# A minibinder against a Corynebacterium acyl carrier protein

The binder covers a mostly helical surface of the meromycolate extension acyl carrier protein from Corynebacterium, where a ridge of exposed hydrophobic side chains runs beside a largely acidic rim. All structures and binding outcomes here are computed predictions, with no experimental measurements behind them.

Target sequence: MEISREAQERLIAALGEATEVREDAATSSPAEATPLSRIVKIIEDVSGVEAGDITAGSVLTDDLHLTSLALIEISVKIEDDFRVELTEDEIWSARTVGDLADAAVTESTAA

Starting binder: SIEELLREIYAILERRAREYGVDVDEVYEMMQFLYDFVRRNPDISSEEIEREILFKFREMLKAIRRAAR

Folding the sequences together gives this model.
């Protein structure tokens, strides 16, 4: 039973730090809203493809089967979410989901 | 194919108008502008007319969002 004193002292000393050291799943923090995750949710919202099936490497046309109309709808939602303006060149040059995320980040950091 | 594009645009504009509470009559007016644009430009290539339609569609989506306020 000698280790119970050591465990007890660690518990007392780490009370404030135990809550800090224990970075559990975001119980009080929402999932981090990375640019990619925000765009993935927009694509899910417009297209119905599950967010869990979308990666940065997903090809917008070949993997996700997005039409030009869907891409335009997605671009408008990205502009609203990120508070940016995307050019038509950025929209039509984007091949993958990551390309859209890169465009959104580029435009938001230029502001 | 232009007719098919316009039907798809109508479906999307109607969905967005419903989502934002915008009157469907606004969508009908938007579709009339698109049909009139196509009719007035019979000599434009199908690629060029589609690009113009897509540009106008993007502007209409933005207008629906602004009208929701």
């Amino acid at each position: 039973m000698e280790i119970s004193r050591e465990a007890q002292e660690r518990l007392i000393a780490a009370l404030g730090e135990a809550t800090e050291v224990r970075e559990d799943a975001a119980t009080s923090s929402p999932a981090e809203a990375t640019p990619l995750s925000r765009i993935v949710k927009i694509i899910e919202d417009v297209s119905g493809v599950e967010a869990g099936d979308i990666t940065a490497g997903s090809v917008l046309t070949d993997d996700l089967h997005l039409t030009s109309l869907a891409l335009i709808e997605i671009s408008v939602k990205i502009e609203d979410d990120f508070r940016v303006e995307l050019t038509e060149d950025e929209i039509w040059s984007a091949r993958t989901v990551g390309d859209l995320a890169d465009a959104a980040v580029t435009e938001s950091t230029a502001a | 194919s232009i007719e098919e594009l316009l039907r798809e645009i109508y479906a999307i504009l109607e969905r967005r108008a419903r989502e934002y509470g915008v009157d469907v009559d606004e969508v009908y007016e938007m579709m009339q502008f698109l049909y009139d644009f196509v009719r007035r430009n019979p000599d434009i290539s199908s690629e060029e007319i589609e690009r113009e339609i897509l540009f106008k569609f993007r502007e209409m989506l933005k207008a629906i969002r602004r009208a929701a306020r």

The target's Leu69, Ile72 and Val76 form the ridge, with Ile91 and Trp92 on a neighbouring helix. The rim includes Glu73, Lys77, Glu79 and Asp80, and a loop carrying Glu85 and Leu86. The binder's first helix lies over Leu69, Glu73 and Lys77, while its third follows the ridge toward the loop. Each variant is made from, and compared with, the current lead, which at first is the starting binder.

## The ridge around target Leu69

The first variant changes binder Ile12 to Phe, Leu54 to Ile and Phe57 to Trp, and is predicted to bind far more weakly. All three original side chains rest against target Leu69, and the latter two also cover Ile72. The variant cannot be placed reliably on the target, so there are no new contacts to read. Larger rings may crowd the ridge, but no single substitution can be blamed.

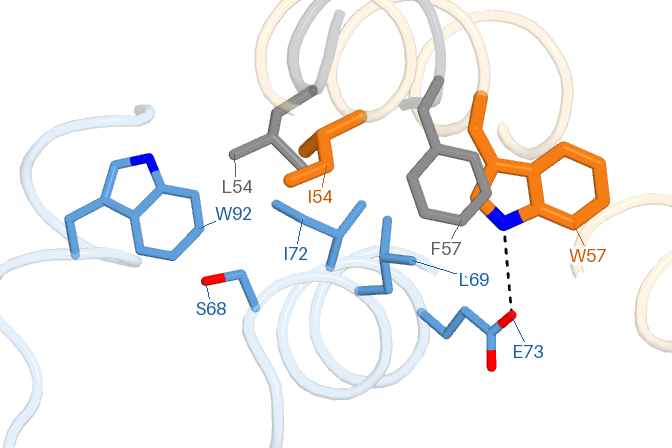
Leu54 to Ile and Phe57 to Trp near target Leu69, Ile72 and Trp92, with old side chains in gray, new ones in orange and target residues in blue. Throughout, dashed lines are the polar contacts of just the one model drawn; only those that persist from model to model count as bonds in the text.

Binder Ile9 to Val is predicted to be harmless but brings no gain, so Ile9 stays. Valine still reaches target Leu69, which suggests that the extra carbon is dispensable, although binder Arg16 stops leaning on target Glu73.

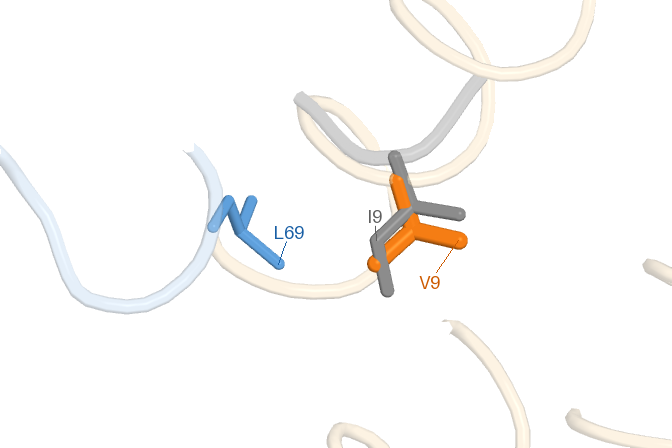
Ile9 to Val beside target Leu69.

## The charged rim and its loop

Changing binder Tyr20 to His, Arg58 to Leu and Lys62 to Arg comes out ahead in the prediction, and this variant becomes the current lead. Arg58 has been doing two jobs: lying against target Ile72 and Ile91, and bonding to Glu79 and the backbone of Leu86. In the shifted pose, Leu58 keeps the hydrophobic job. Arg62 takes over the salt bridge and backbone hydrogen bond and also touches Glu85, whereas the lysine only rests on Val76.

This division of labour plausibly explains the gain, though the substitutions are not tested separately. His20 gives up the tyrosine's marginal contact with target Lys77, and binder Glu59 now sits near the like-charged target Glu88.

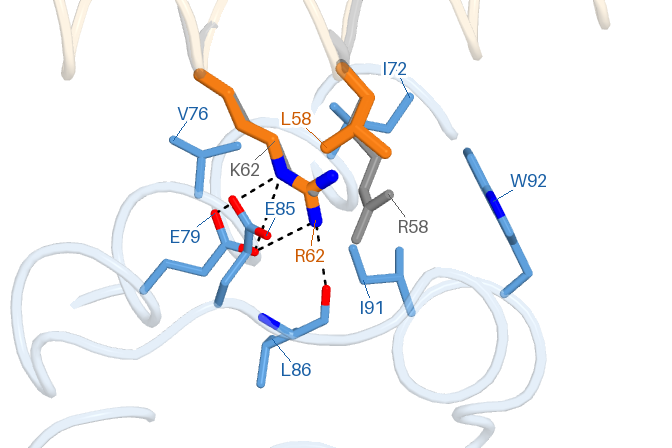
Arg58 to Leu and Lys62 to Arg near target Ile72, Glu79, Leu86 and Ile91, with the old binder laid onto the new pose.

With binder Arg16 to Tyr, the design is predicted to bind more tightly, and the substitution is carried forward. The arginine lies against target Lys77, putting positive charges together. Tyrosine spreads its ring over Val76 and Lys77 and hydrogen-bonds to Asp80, and as the pose adjusts, binder Glu19 recovers a salt bridge to Lys77. A neutral ring with a polar tip seems well suited to this boundary between ridge and rim.

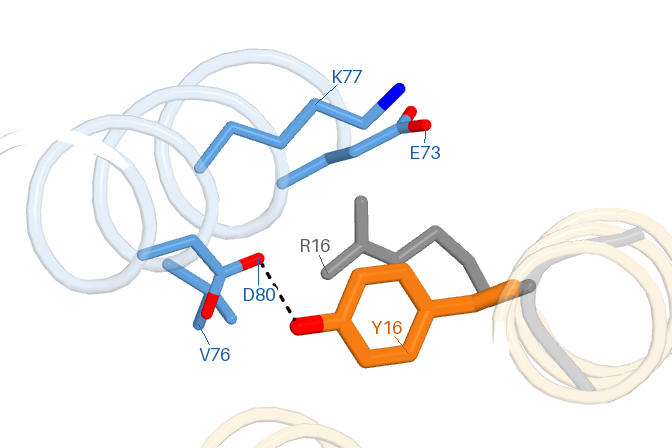
Arg16 to Tyr among target Glu73, Val76, Lys77 and Asp80.

## The two flanks of the ridge

Binder Ile12 to Val is predicted to be harmful and is dropped. Isoleucine spans target Leu69 and Glu73, whereas valine reaches only Glu73, and the pose shifts. Here, unlike at position 9, the extra carbon appears necessary to reach the ridge.

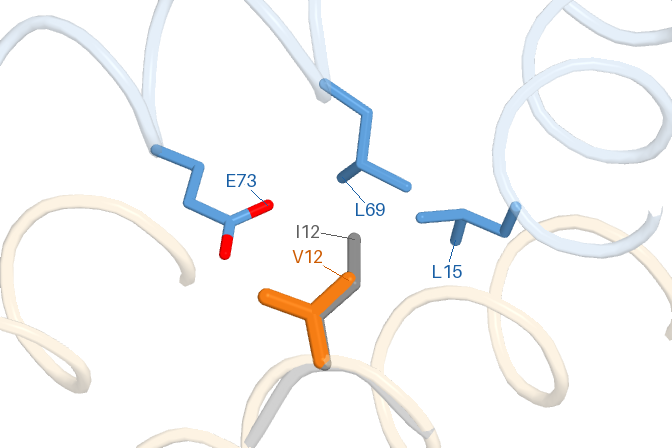
Ile12 to Val near target Leu15, Leu69 and Glu73, with the old binder laid onto the new pose.

Together, binder Leu5 to Phe, Glu8 to Phe and Phe55 to Ala come out level in the prediction, and the current lead stands. Both new rings meet target Leu69, as their predecessors do, while Ala55 loses most of the contact with Glu88. The added bulk finds no new partner, although small gains and losses could be cancelling.

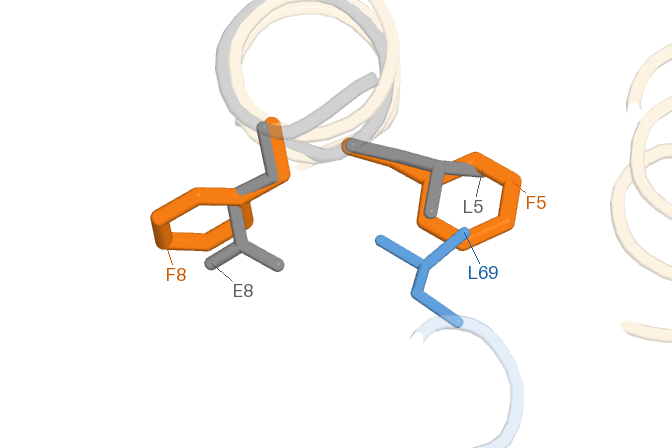
Leu5 to Phe and Glu8 to Phe around target Leu69.

A variant with binder His20 to Lys, Leu54 to Trp and Leu58 to Ser is a much poorer predicted binder and is set aside. Lys20 turns a faint contact with target Asp80 into a salt bridge, and Trp54 exchanges Leu69 for Trp92. Ser58 only grazes Ile72 and Val76, where leucine sits firmly against Ile72 and Ile91. A small polar residue over that hydrophobic patch is a likely cost, though the bulky tryptophan may contribute.

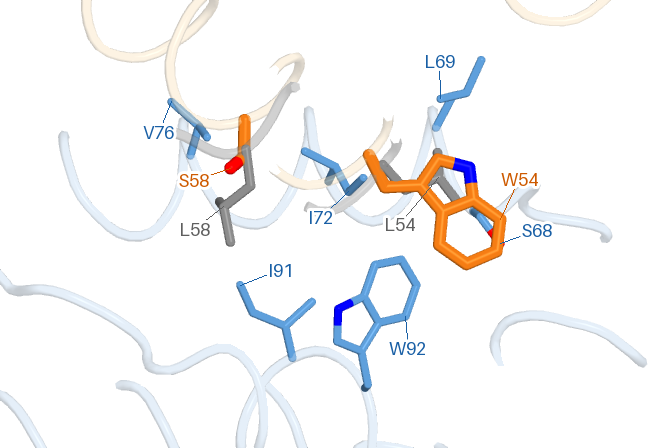
Leu54 to Trp and Leu58 to Ser over target Leu69, Ile72, Ile91 and Trp92.

Binder Ile12 to Val, Leu58 to Lys and Arg62 to His together fall far behind the current lead in the prediction. The pose moves, and Val12 again misses target Leu69. Lys58 keeps Ile72 and Ile91 and takes the Glu79 salt bridge and Leu86 backbone bond from position 62, where histidine now touches Val76 and hydrogen-bonds to Glu79. This resembles the starting arrangement, and undoing the division of labour may add to the penalty already seen for Val12.

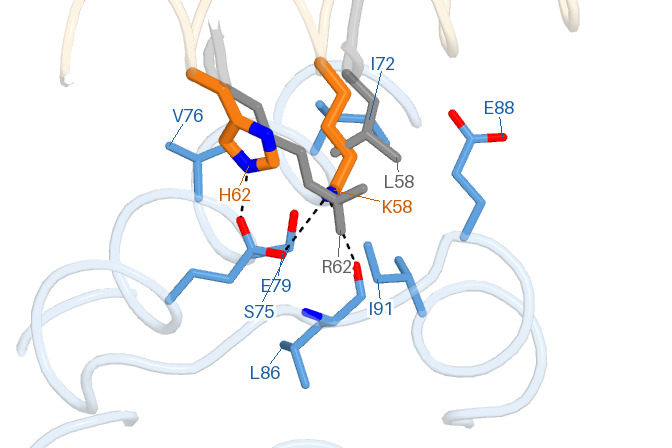
Leu58 to Lys and Arg62 to His near target Ile72, Val76, Glu79, Leu86 and Ile91.

Binder Ile9 to Val, now tried on the current lead, leaves predicted binding about the same. Either side chain reaches target Leu69, and isoleucine is retained.

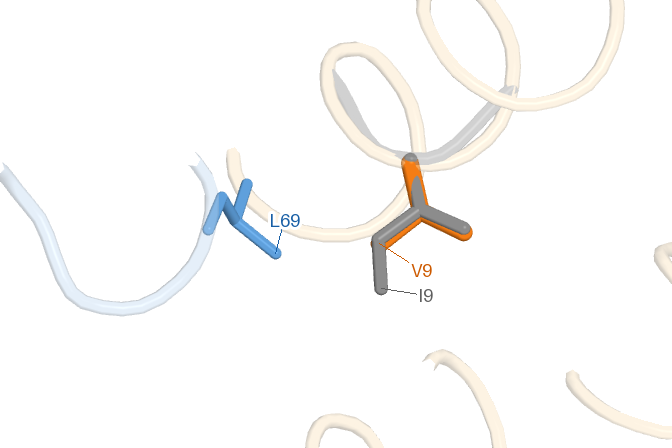
Ile9 to Val next to target Leu69.

## Around target Ile72, Val76 and Ile91

The combination of binder Glu8 to Asn, Leu58 to Gly and Arg66 to Ala is predicted to bind more weakly and is not kept. Asn8 nearly loses target Leu69, and Ala66 gives up a glancing contact with Glu85. Glycine has no side chain to cover Ile72 and Ile91, and it also tends to destabilize helices. Binder Arg62 meanwhile settles against Val76 and loses its bond to the Leu86 backbone. Position 58 is a reasonable suspect, but it is not isolated here.

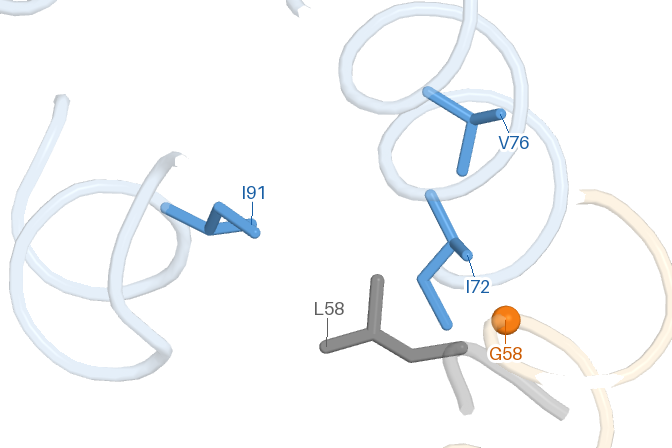
Leu58 to Gly over target Ile72, Val76 and Ile91.

Binder Leu61 to Met is predicted to be harmless, without displacing the current lead. Leucine contacts target Ile72 and Val76, and methionine contacts Glu73 and Val76. Keeping an aliphatic side chain on Val76 may be enough at this position.

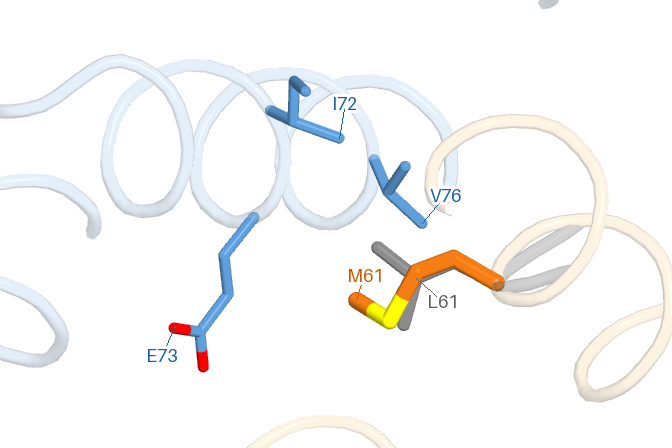
Leu61 to Met beside target Ile72, Glu73 and Val76.

Changing binder Leu5 to Met, Arg62 to Val and Arg66 to His gives a poorer predicted binder, which is discarded. Met5 still meets target Leu69, and His66 loses only a slight touch on Glu85. Valine, short and uncharged, replaces neither of the arginine's bonds to Glu79 and the Leu86 backbone, which is probably the main loss. Elsewhere, binder Ile12 slips off Leu69 and binder Arg65 comes to lie against Glu79.

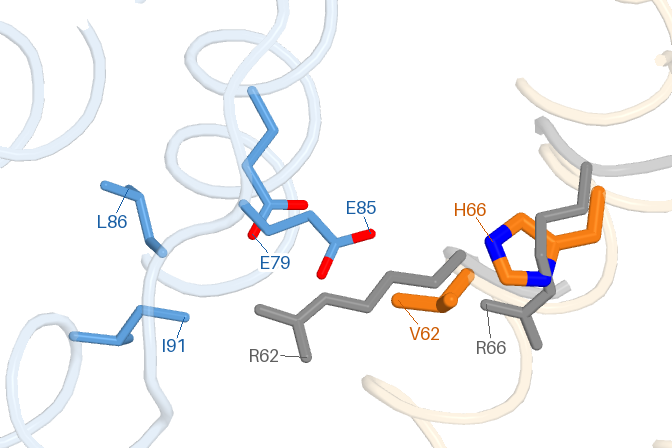
Arg62 to Val and Arg66 to His near target Glu79, Glu85 and Leu86.

For binder Arg15 to Lys, Leu54 to Phe and Phe57 to Tyr, the prediction is essentially unchanged, and the current lead remains. Lys15 preserves the salt bridge to target Glu73. In a shifted pose, both rings keep the earlier contacts, with Phe54 adding Trp92 and Tyr57 adding a hydrogen bond to the Leu69 backbone. Extra contacts evidently need not improve a design.

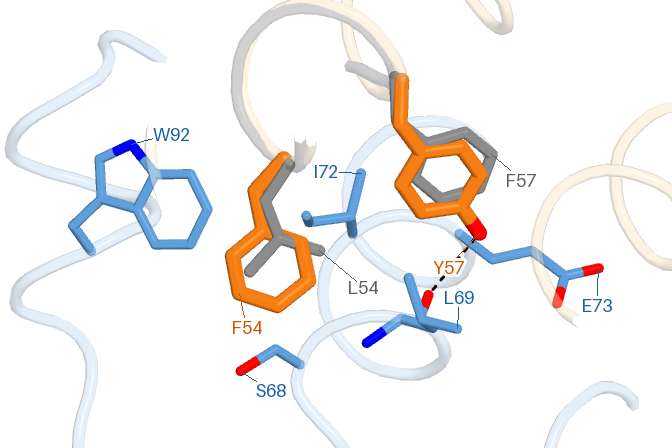
Leu54 to Phe and Phe57 to Tyr near target Ser68, Leu69, Ile72 and Trp92.

A variant carrying binder Glu47 to Ala, Leu58 to Arg and Ala67 to Ile comes out behind in the prediction and is dropped. Positions 47 and 67 make no lasting contact with the target before or after. Arg58 keeps Ile72 and Ile91 and regains its bonds to Glu79 and Leu86, but the pose shifts and binder Arg65 loses its own salt bridge to Glu79. With Arg62 already present, another arginine may simply compete for the same partners.

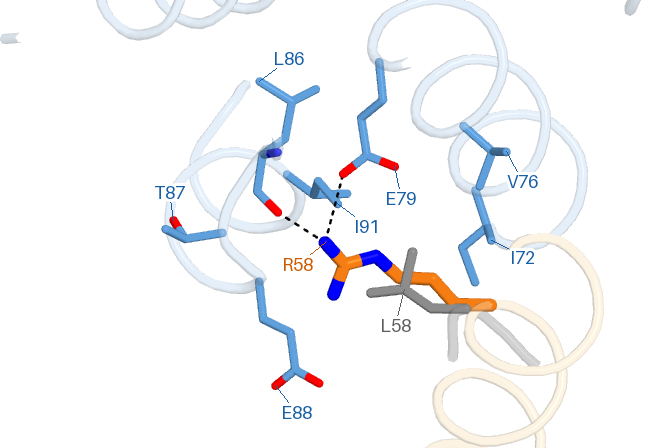
Leu58 to Arg among target Ile72, Glu79, Leu86 and Ile91.

On its own, binder Leu58 to Met is predicted to be harmful, so leucine stays. Both residues contact target Ile72 and Ile91, and the contacts therefore do not explain the difference. Leucine's branched, less flexible side chain may fit the patch at lower cost.

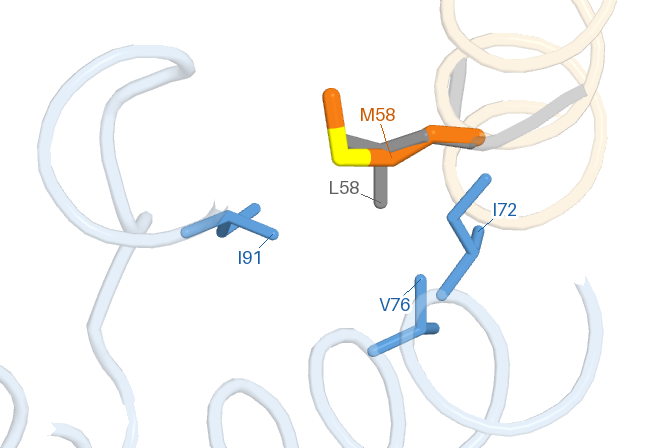
Leu58 to Met over target Ile72, Val76 and Ile91, with the old binder laid onto the new pose.

With binder Phe55 to Arg, Leu61 to Tyr and Arg66 to Asn, the design is predicted to bind more weakly and is not adopted. Arg55 adds a salt bridge to the existing contact with target Glu88, while Asn66 no longer brushes Glu85. Tyr61 trades Ile72 for Glu73, and binder Glu19 loses its salt bridge to Lys77. Met61 makes the same trade harmlessly, so the ring's bulk or the lost salt bridge seems a likelier cause.

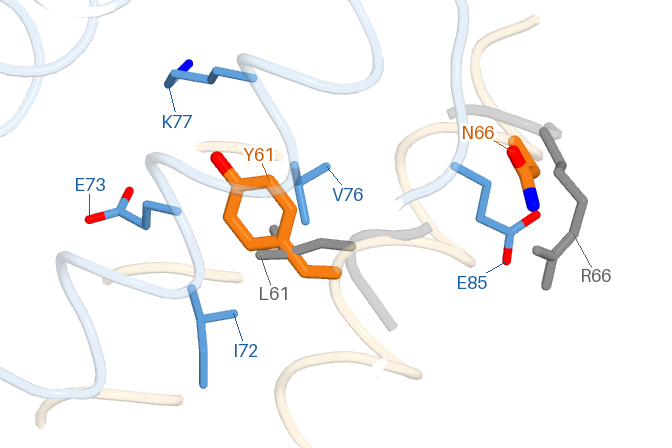
Leu61 to Tyr and Arg66 to Asn near target Glu73, Val76, Lys77 and Glu85.

Binder Leu54 to Met, Phe57 to Ile and Leu61 to Phe make a poorer predicted binder than the current lead. Met54 leaves target Leu69 for Trp92, Ile57 keeps Leu69 but loses Ile72, and Phe61 adds Glu73. Binder Leu5 also loses Leu69. Thinner coverage of the ridge could account for the result, though the individual effects cannot be separated.

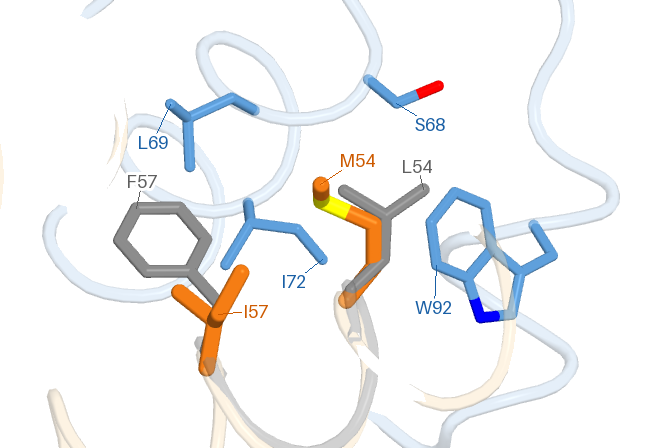
Leu54 to Met and Phe57 to Ile near target Leu69, Ile72 and Trp92, with the old binder laid onto the new pose.

## The margins of the interface

Changing binder Leu5 to Tyr, Glu47 to Ala and Phe55 to Pro is predicted to be helpful, and all three pass into the current lead. Tyr5 lies against target Leu69 as leucine does, and position 47 remains out of contact. Pro55 gives up Glu88 and only skims Trp92, while binder Leu54 loses Leu69. These contacts do not explain the gain. Proline might adjust the third helix, but it usually strains helices, so this is no general recipe.

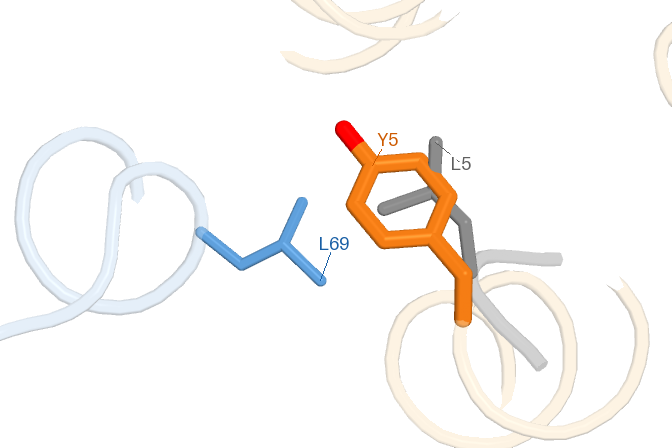
Leu5 to Tyr beside target Leu69.

Binder Asp25 to Arg is neutral in the prediction and is not carried forward. The position is on the second helix, and neither side chain engages the target, which probably explains why reversing the charge matters so little.

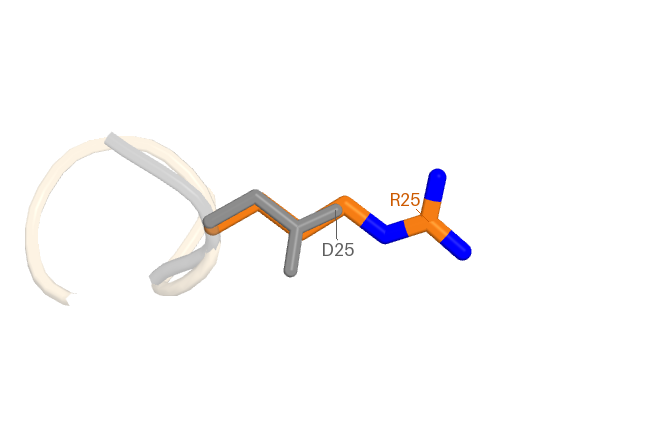
Asp25 to Arg, with no target residue close enough to be drawn.

## The interface as a whole

The best design overall carries Leu5 to Tyr, Arg16 to Tyr, Tyr20 to His, Glu47 to Ala, Phe55 to Pro, Arg58 to Leu and Lys62 to Arg. It is a far better predicted binder than the start, and its interface is modelled with confidence.

Final binder: SIEEYLREIYAILERYAREHGVDVDEVYEMMQFLYDFVRRNPDISSAEIEREILPKFLEMLRAIRRAAR

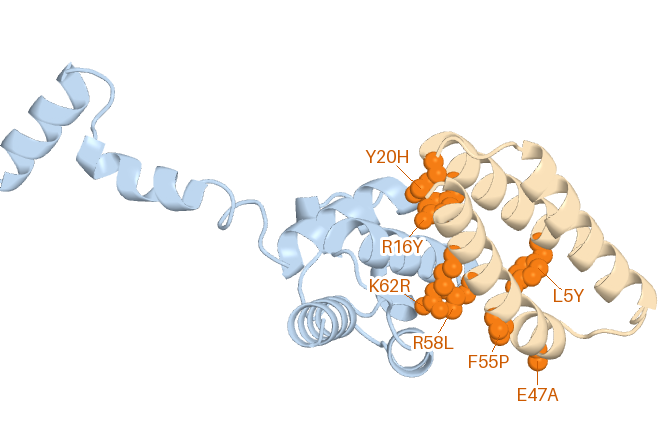
The final complex, with the target in pale blue, the binder in pale orange and side chains that differ from the start as orange spheres.

The predictions favor well-fitted hydrophobic cover for the target's ridge. Binder positions 5, 8, 9 and 12 surround Leu69, with valine tolerated at 9 but isoleucine preferred at 12. Binder Phe57, Leu58 and Leu61 continue the cover across Ile72, Ile91 and Val76, and Leu54 meets Ser68 and Trp92. Position 61 accepts methionine, whereas 58 does better with leucine.

Along the rim, they favor polar groups matched to particular partners. Binder Tyr16, the only gain traced to a single substitution, lies over target Val76 and Lys77 and bonds to Asp80. A positive residue at 15 pairs with target Glu73, and Glu19 with Lys77. Binder Arg62 reaches Glu79 and the Leu86 backbone, and Arg65 bridges Glu79 and Asp80.

The predictions argue against arginine at 16 beside target Lys77 and against shortening Ile12. Less directly, since the evidence comes from combined substitutions, they disfavor small or charged residues at 58, aromatic rings at 61 and the loss of Arg62. Several variants add a salt bridge and still fall behind, so a new charge pair is best sought where it leaves the ridge covered and the existing pairs intact.